Target, a YbgC/FadM family acyl-CoA thioesterase from Actinomycetes: MTFTIAIVVRGYELDTQGHLNQAVYLQYTEHARWEMLRAAGLPQDKLITAGVGPVVLETNIKYLRELRGGDEVTVDTDIEYSGGKTFTFRHEIRKLDGTVAAEARVVGGLLDLRERKLLPAPAERFGALAERPDLLGL

Starting binder, an 80-residue minibinder: SFYLTISEYVEIFREYLDDIAERGEPKIGATAEEREAILKKLEAALEAGSNEFVVKDKNGNDVTIQFASKYFPFAVYFSN

Predicted complex (target, then binder):
Amino acid sequence: MTFTIAIVVRGYELDTQGHLNQAVYLQYTEHARWEMLRAAGLPQDKLITAGVGPVVLETNIKYLRELRGGDEVTVDTDIEYSGGKTFTFRHEIRKLDGTVAAEARVVGGLLDLRERKLLPAPAERFGALAERPDLLGL
Amino acid sequence: SFYLTISEYVEIFREYLDDIAERGEPKIGATAEEREAILKKLEAALEAGSNEFVVKDKNGNDVTIQFASKYFPFAVYFSN
Repeated sequence: MTFTIAIVVRGYELDTQGHLNQAVYLQYTEHARWEMLRAAGLPQDKLITAGVGPVVLETNIKYLRELRGGDEVTVDTDIEYSGGKTFTFRHEIRKLDGTVAAEARVVGGLLDLRERKLLPAPAERFGALAERPDLLGL
Repeated sequence: SFYLTISEYVEIFREYLDDIAERGEPKIGATAEEREAILKKLEAALEAGSNEFVVKDKNGNDVTIQFASKYFPFAVYFSN
């Protein structure tokens, strides 16, 4: 299932050349992941109360086009589960004309906050906690 | 959010490398020796405040591994 958010590039997010700062592309993907989790009924405070926290293990991003202030983009997000301890978010940041501005892959795990170990089946824990597990591909 | 020490994050990353090695044909860390080498590079990168490091895959090609923000030693806040 693809989850989509819309973002308008803000002037304060630009570098001195008037282009979206490279770090802000990753912030857009982070925002998209938390909006997806929130929509599924897993806001950050609920995860912490349940004793778990997501942790990023790898991030890979390709910057394909610059973005400028006022550009309208969508961030499409999908999640896949490895069958082991990890899951992968895939993101596309796309302009309204269909141009892909960035592609990202974020590998994560779900940490048991008490034991400080990765849960062996994050999909099962997401499914048990989520109000809308279908939004998380479950 | 919560904080991880460098040592805690390195051990979590070990669990990750072990998991992908057990589940198939990993591009990196296929052997225990390779996984230890990766973890040493990760630890050095974290101590230097970097959020990435480079390793070799099975074919000798460079693979860049990006992880936590270089501004914090903990990974969880950037777990997104």

The site runs along the target's Gly53–Thr59 strand, bordered by helices, the Ser82–Thr86 loop and a stretch from Leu111 to Leu118. It mixes hydrophobic side chains and exposed backbone with charged residues such as Glu58, Lys85 and Arg116. Every structure here is a computed model, and every binding outcome is a prediction drawn from those models, not a measurement.

## Variant 1: E8R+Y77V

Binder Glu8, in the first helix, forms a salt bridge with target Arg116, while Tyr77 has no steady contact. The pair is computed to be strongly unfavorable, and no reliable complex emerges. Placing arginine opposite arginine probably turns attraction into repulsion, though Y77V may contribute.

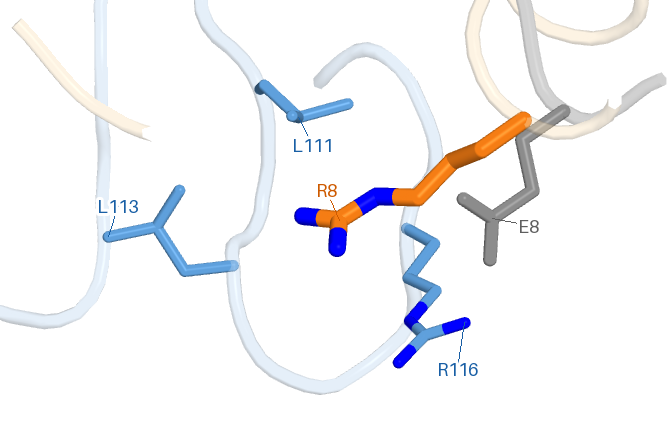
E8R near target Leu111, Leu113 and Arg116, with the old side chain gray, the new one orange and target residues blue. The close-ups each come from a single predicted structure, whose polar contacts are dashed; the discussion ignores those that don't recur across predictions.

## Variant 2: Y9L+D19E

In the same helix, Tyr9 hydrogen-bonds to the backbone of target Val56, and Asp19 sits against target Gly84 and Lys85, bonding to the latter's backbone. This variant is expected to be a weaker binder. Glu19 keeps its contacts, but Leu9 loses touch and the pose shifts. The missing tyrosine hydroxyl is a plausible cause.

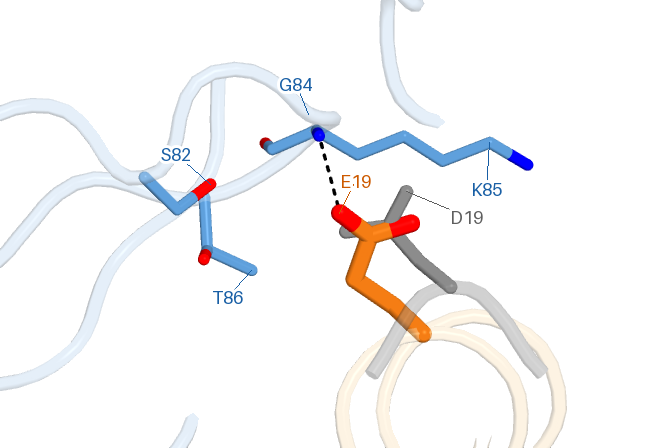
D19E beside target Ser82, Gly84, Lys85 and Thr86.

## Variant 3: F2Y+N61K

Phe2, on the binder's first strand, rests on target Gly53, Leu111 and Leu113; Asn61 makes no lasting contact. The variant outperforms in silico and becomes the baseline. Tyr2 preserves the packing and adds a hydrogen bond to the backbone of target Pro54. Since Lys61 also stays clear of the target, the new hydroxyl is the likelier contributor.

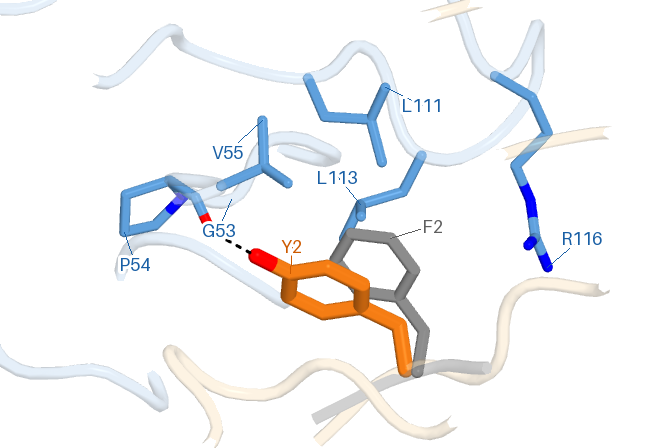
F2Y among target Gly53, Pro54, Val55, Leu111, Leu113 and Arg116.

## Variant 4: Y3Q+D19Q+A68I

Binder Tyr3 bonds through its backbone to target Arg116, Asp19 holds the target's Gly84–Lys85 loop, and Ala68 grazes target Val56. These mutations are expected to reduce affinity sharply. Gln3 and Gln19 keep their hydrogen bonds, with Gln19 also reaching target Thr86, while Ile68 only brushes target Leu26. The pose moves, costing the bond from Tyr9 to target Val56, but no single culprit stands out.

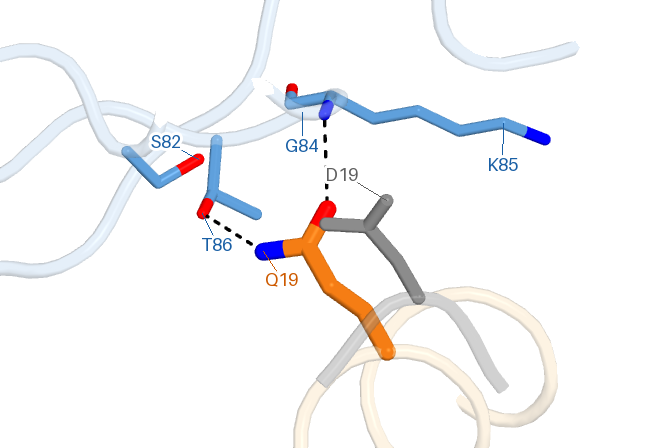
D19Q with target Ser82, Gly84, Lys85 and Thr86.

## Variant 5: F13W+E15Q+N59D

Helix residue Phe13 leans on target Leu57. Glu15 pairs with target Lys85 and touches target Lys117 and Leu118, while Asn59 has no steady partner. The combination is computed to be favorable, and all three mutations carry forward. Trp13 spans target Leu57 and Glu58, and Gln15 gives up the salt bridge but still bonds to the backbone of target Leu118. Broader coverage by the indole may explain the gain.

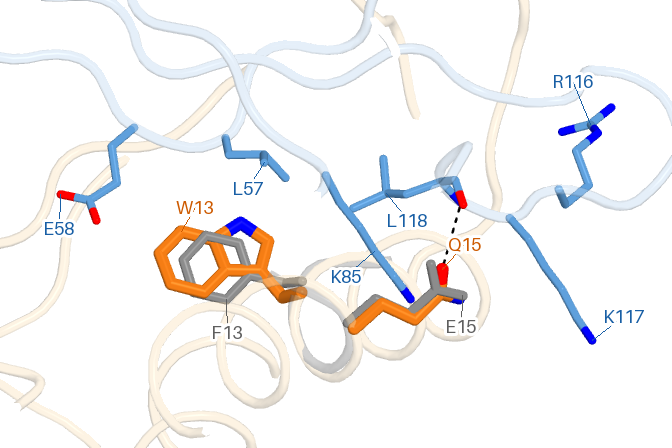
E15Q and F13W with target Leu57, Glu58, Lys85 and Arg116–Leu118.

## Variant 6: Q66R+F72S

Binder Gln66 pairs backbone to backbone with target Thr59, and loop residue Phe72 has no stable contact in the baseline. The variant is expected to be a stronger binder and takes over as the baseline. Arg66 retains the pairing, while Ser72 hydrogen-bonds to target Arg33 and the backbone of target Leu26. A small polar side chain seems to let the loop settle against this helix; binder Phe74 also gains contact with target Val55.

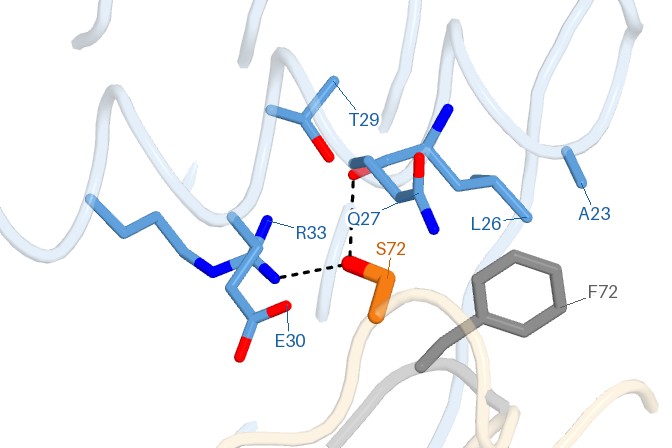
F72S near target Ala23, Leu26, Gln27, Thr29, Glu30 and Arg33.

## Variant 7: Y2Q+Q15E

Binder Tyr2 lies against target Gly53, Leu111 and Leu113 and bonds to nearby backbone, while Gln15 touches target Lys117 and Leu118. Predicted affinity is essentially unchanged, so the baseline stays. Gln2 loses its hold, but Glu15 restores the salt bridge to target Lys85. The effects may cancel, or both may be small.

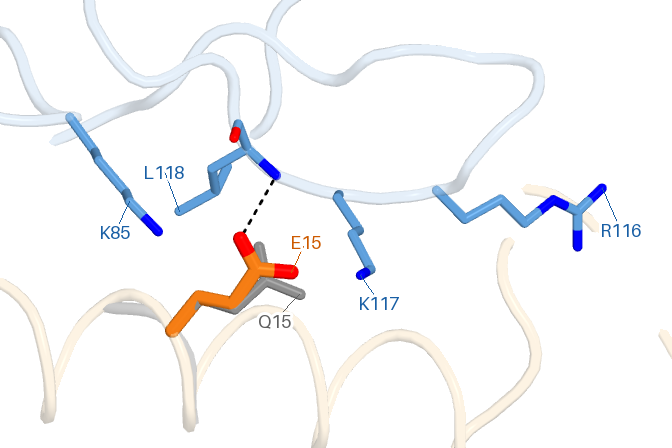
Q15E with target Lys85, Arg116, Lys117 and Leu118.

## Variant 8: D19K+S72N

Binder Asp19 bonds to the backbone of target Lys85, and Ser72 to target Leu26 and Arg33. The variant underperforms badly in silico, with no trustworthy pose. Lysine is probably a poor partner for a backbone amide beside another lysine, and asparagine may not fit where serine does.

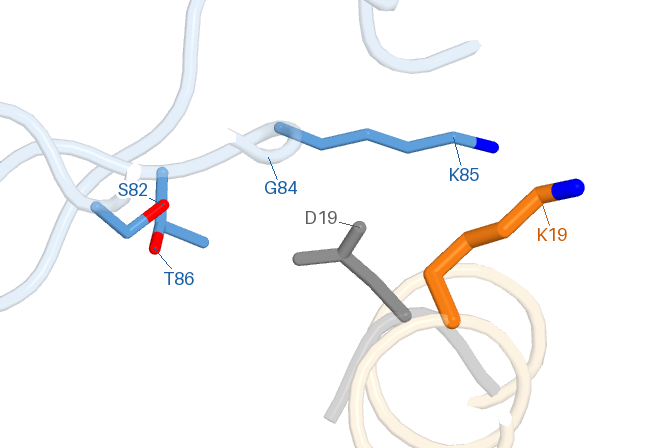
D19K, overlaid on the baseline pose, near target Ser82, Gly84, Lys85 and Thr86.

## Variant 9: Y16K+R66H+A68L

Binder Tyr16 nestles among target Leu57, Glu58, Thr86 and Val107, hydrogen-bonding to Glu58. Arg66 pairs with target Thr59, and Ala68 meets target Val56. The set is computed to be highly unfavorable. His66 keeps the pairing, but Leu68 disengages, and Lys16 forms a salt bridge with target Glu58 while losing Val107. A charge pair may be poor compensation for an aromatic ring here.

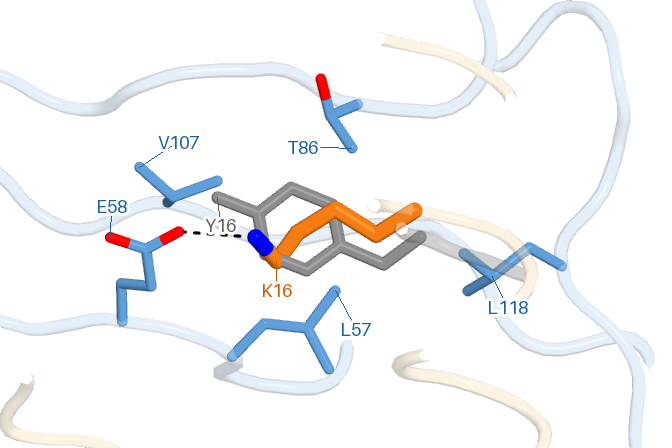
Y16K among target Leu57, Glu58, Thr86, Val107 and Leu118.

## Variant 10: I12L+Y16S+Y71I

Binder Ile12 contacts target Leu111 and Leu118, Tyr16 covers the patch around target Val107, and Tyr71 rests on target Ala23. A much weaker binder is expected. Leu12 broadens its contacts, but Ser16 hardly reaches the surface, Ile71 lets go and the pose shifts. Again, losing the ring at position 16 is a likely factor.

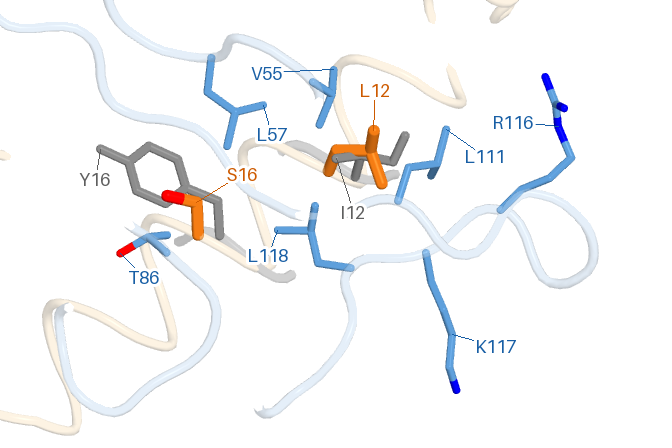
I12L and Y16S with target Val55, Leu57, Thr86, Leu111 and Arg116–Leu118.

## Variant 11: Y9F+F74L

Binder Tyr9 touches target Val55 and bonds to Val56. Phe74 occupies a pocket lined by target Arg33, Trp34, Leu37, Pro54, Val55, Val56 and Phe89. The pair is expected to reduce affinity. Phe9 cannot make the hydrogen bond, and Leu74 retains only target Trp34, Pro54 and Val56, suggesting that it underfills the pocket.

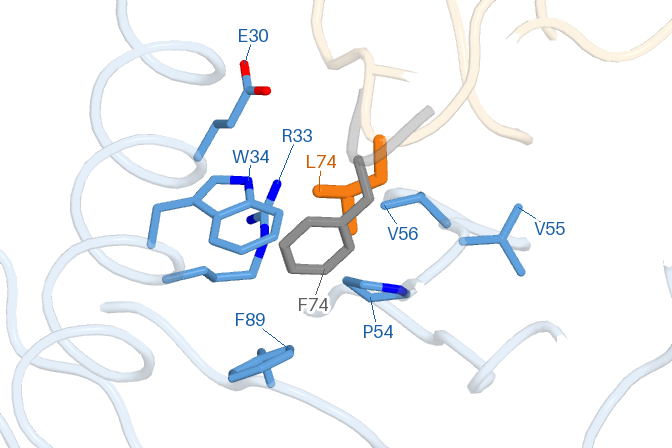
F74L among target Glu30, Arg33, Trp34, Pro54–Val56 and Phe89.

## Variant 12: S1D+E8K

Binder Ser1 skims target Gln44, and Glu8 pairs with target Arg116. This variant is computed to be strongly unfavorable and yields no convincing complex. The echo of E8R, with a different companion mutation, points toward charge repulsion.

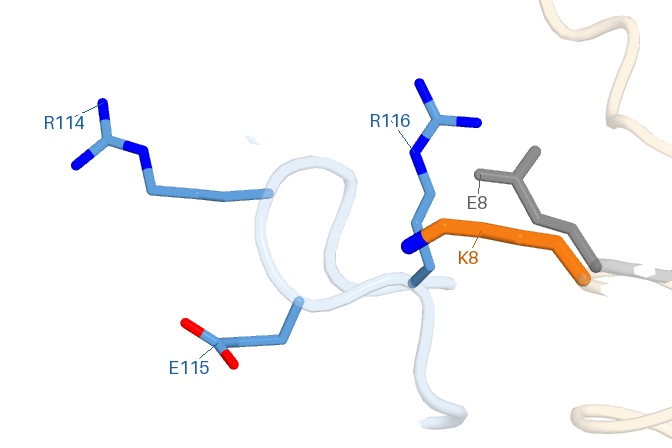
E8K, overlaid on the baseline pose, near target Arg114, Glu115 and Arg116.

## Variant 13: E8Q+S69L

Here the binder's Glu8, partner of target Arg116, becomes neutral, and Ser69, lightly touching target Leu26, becomes hydrophobic. The variant underperforms in silico. Gln8 scarcely meets the arginine, and Leu69 finds no steady contact. The milder penalty fits losing an attraction without adding a repulsion.

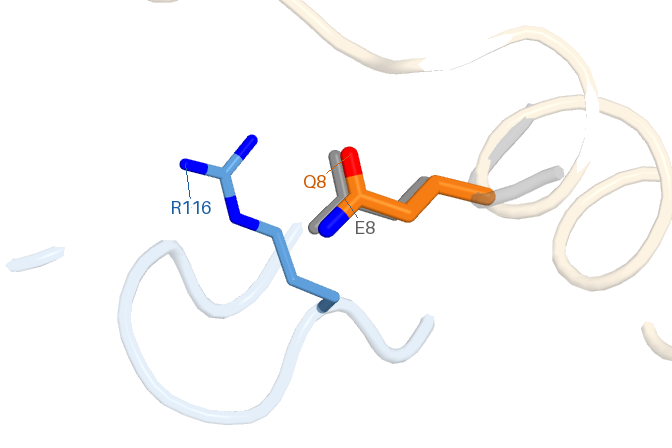
E8Q beside target Arg116.

## Variant 14: Q15L+D19E

Binder Gln15 and Asp19 hydrogen-bond to the backbones of target Leu118 and Lys85, respectively. Replacing both is expected to reduce affinity greatly, and the model finds no dependable pose. Leucine's side chain cannot hydrogen-bond, and the longer glutamate may fit less well, but their effects cannot be separated.

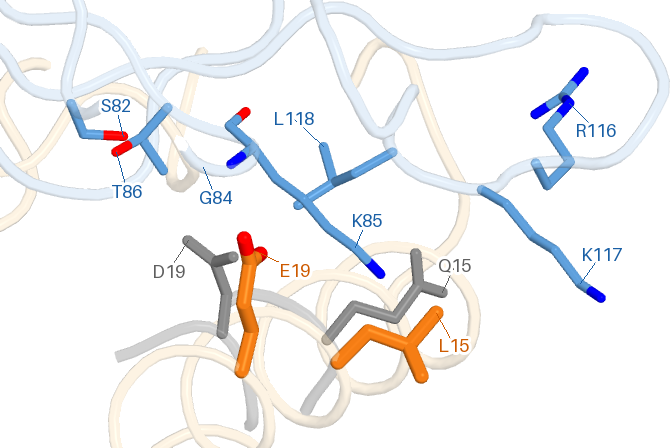
D19E and Q15L, overlaid on the baseline pose, near target Ser82, Gly84–Thr86 and Arg116–Leu118.

## Variant 15: R66Y+F67H+A75L

Binder Arg66 pairs with target Thr59, Phe67 brushes target Leu57–Thr59, and Ala75 grazes target Pro54 and Val55. The variant is expected to be a far weaker binder. Tyr66 preserves the pairing, His67 remains marginal and Leu75 makes no steady contact. Ser72 loses target Arg33 and Phe74 loses target Phe89, hinting at a displaced binder loop.

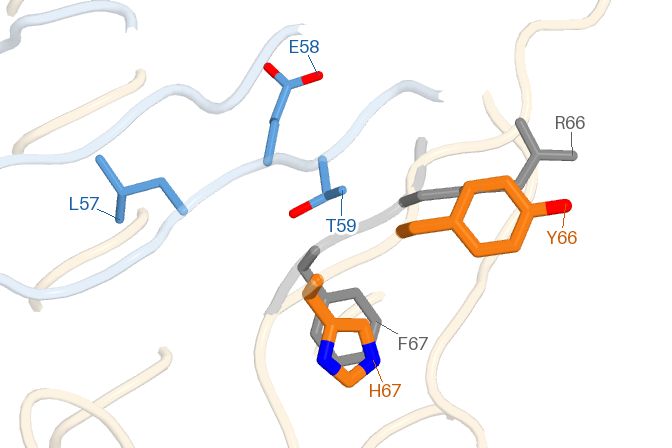
R66Y and F67H along target Leu57, Glu58 and Thr59.

## Variant 16: Y9F+A75V

Binder Tyr9 bonds to target Val56, while Ala75 lightly touches target Pro54 and Val55. The pair underperforms by a wide margin in silico. Phe9 again lacks the bond, and Val75 only skims target Thr59. Ser72 and Phe74 lose the same partners as with A75L, so extra bulk at position 75 may disturb the loop.

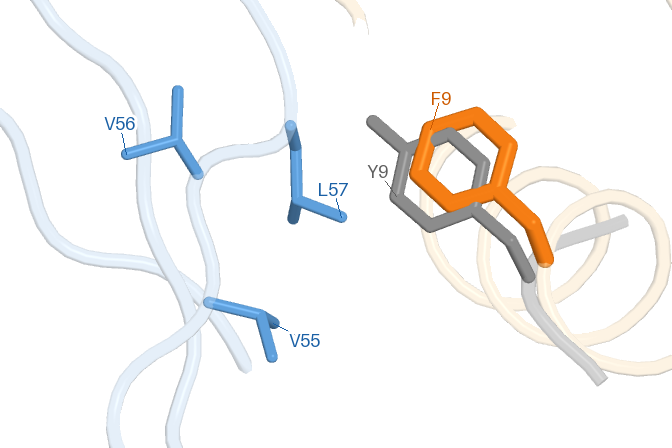
Y9F beside target Val55, Val56 and Leu57.

## Variant 17: Y2W+I12Y+A75F

Binder Tyr2 and Ile12 both lean on target Leu111, and Ala75 lies near target Pro54. Enlarging all three is computed to be highly unfavorable, with no credible pose. Crowding is plausible, but there are no modelled contacts to confirm it.

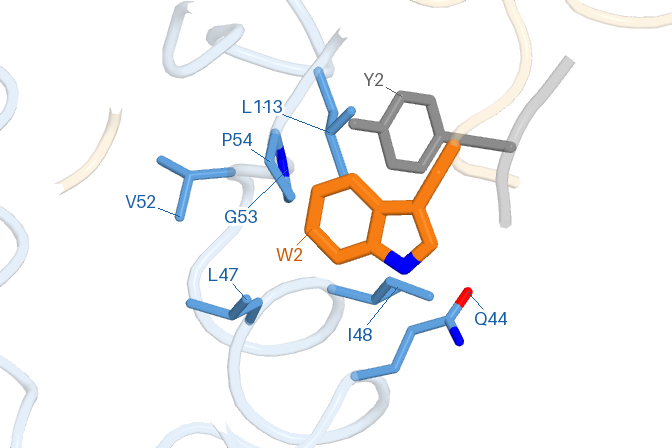
Y2W, overlaid on the baseline pose, near target Gln44, Leu47, Ile48, Val52–Pro54 and Leu113.

## The final design

Variant 6 is the best overall, carrying F2Y+F13W+E15Q+N59D+N61K+Q66R+F72S. Its interface is confidently modelled, and it is expected to be a much stronger binder than the start.

Final sequence: SYYLTISEYVEIWRQYLDDIAERGEPKIGATAEEREAILKKLEAALEAGSNEFVVKDKDGKDVTIRFASKYSPFAVYFSN

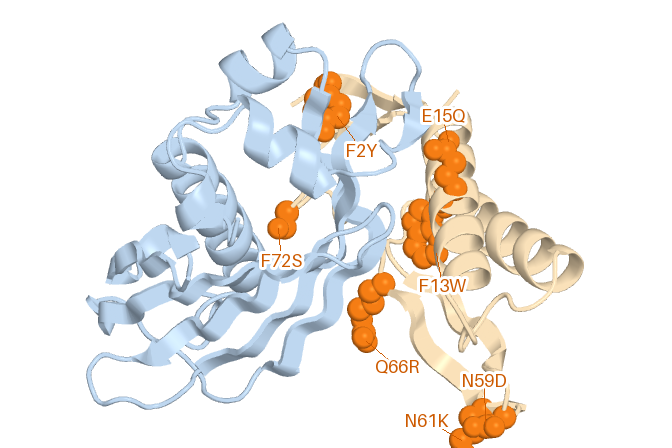
The final complex, with the target pale blue, the binder pale orange and side chains that differ from the start as orange spheres.

## What this target wants

Because mutations came in groups, each preference is an inference. On the binder's first helix, the predictions favor glutamate at position 8 facing target Arg116, tyrosines at 9 and 16 that both pack and hydrogen-bond, and a compact hydrophobe at 12. They also favor tryptophan at 13 over target Leu57, glutamine or glutamate at 15, and aspartate at 19.

Elsewhere on the binder, they favor serine at 72 near target Arg33, phenylalanine at 74 in the hydrophobic pocket, and backbone pairing between position 66 and target Thr59. Tyrosine suits position 2, though its loss is tolerated alongside Q15E.

The predictions argue against positive charge at binder positions 8 and 19, removing the hydroxyl at 9 or the ring at 16, and adding bulk at 68 or 75.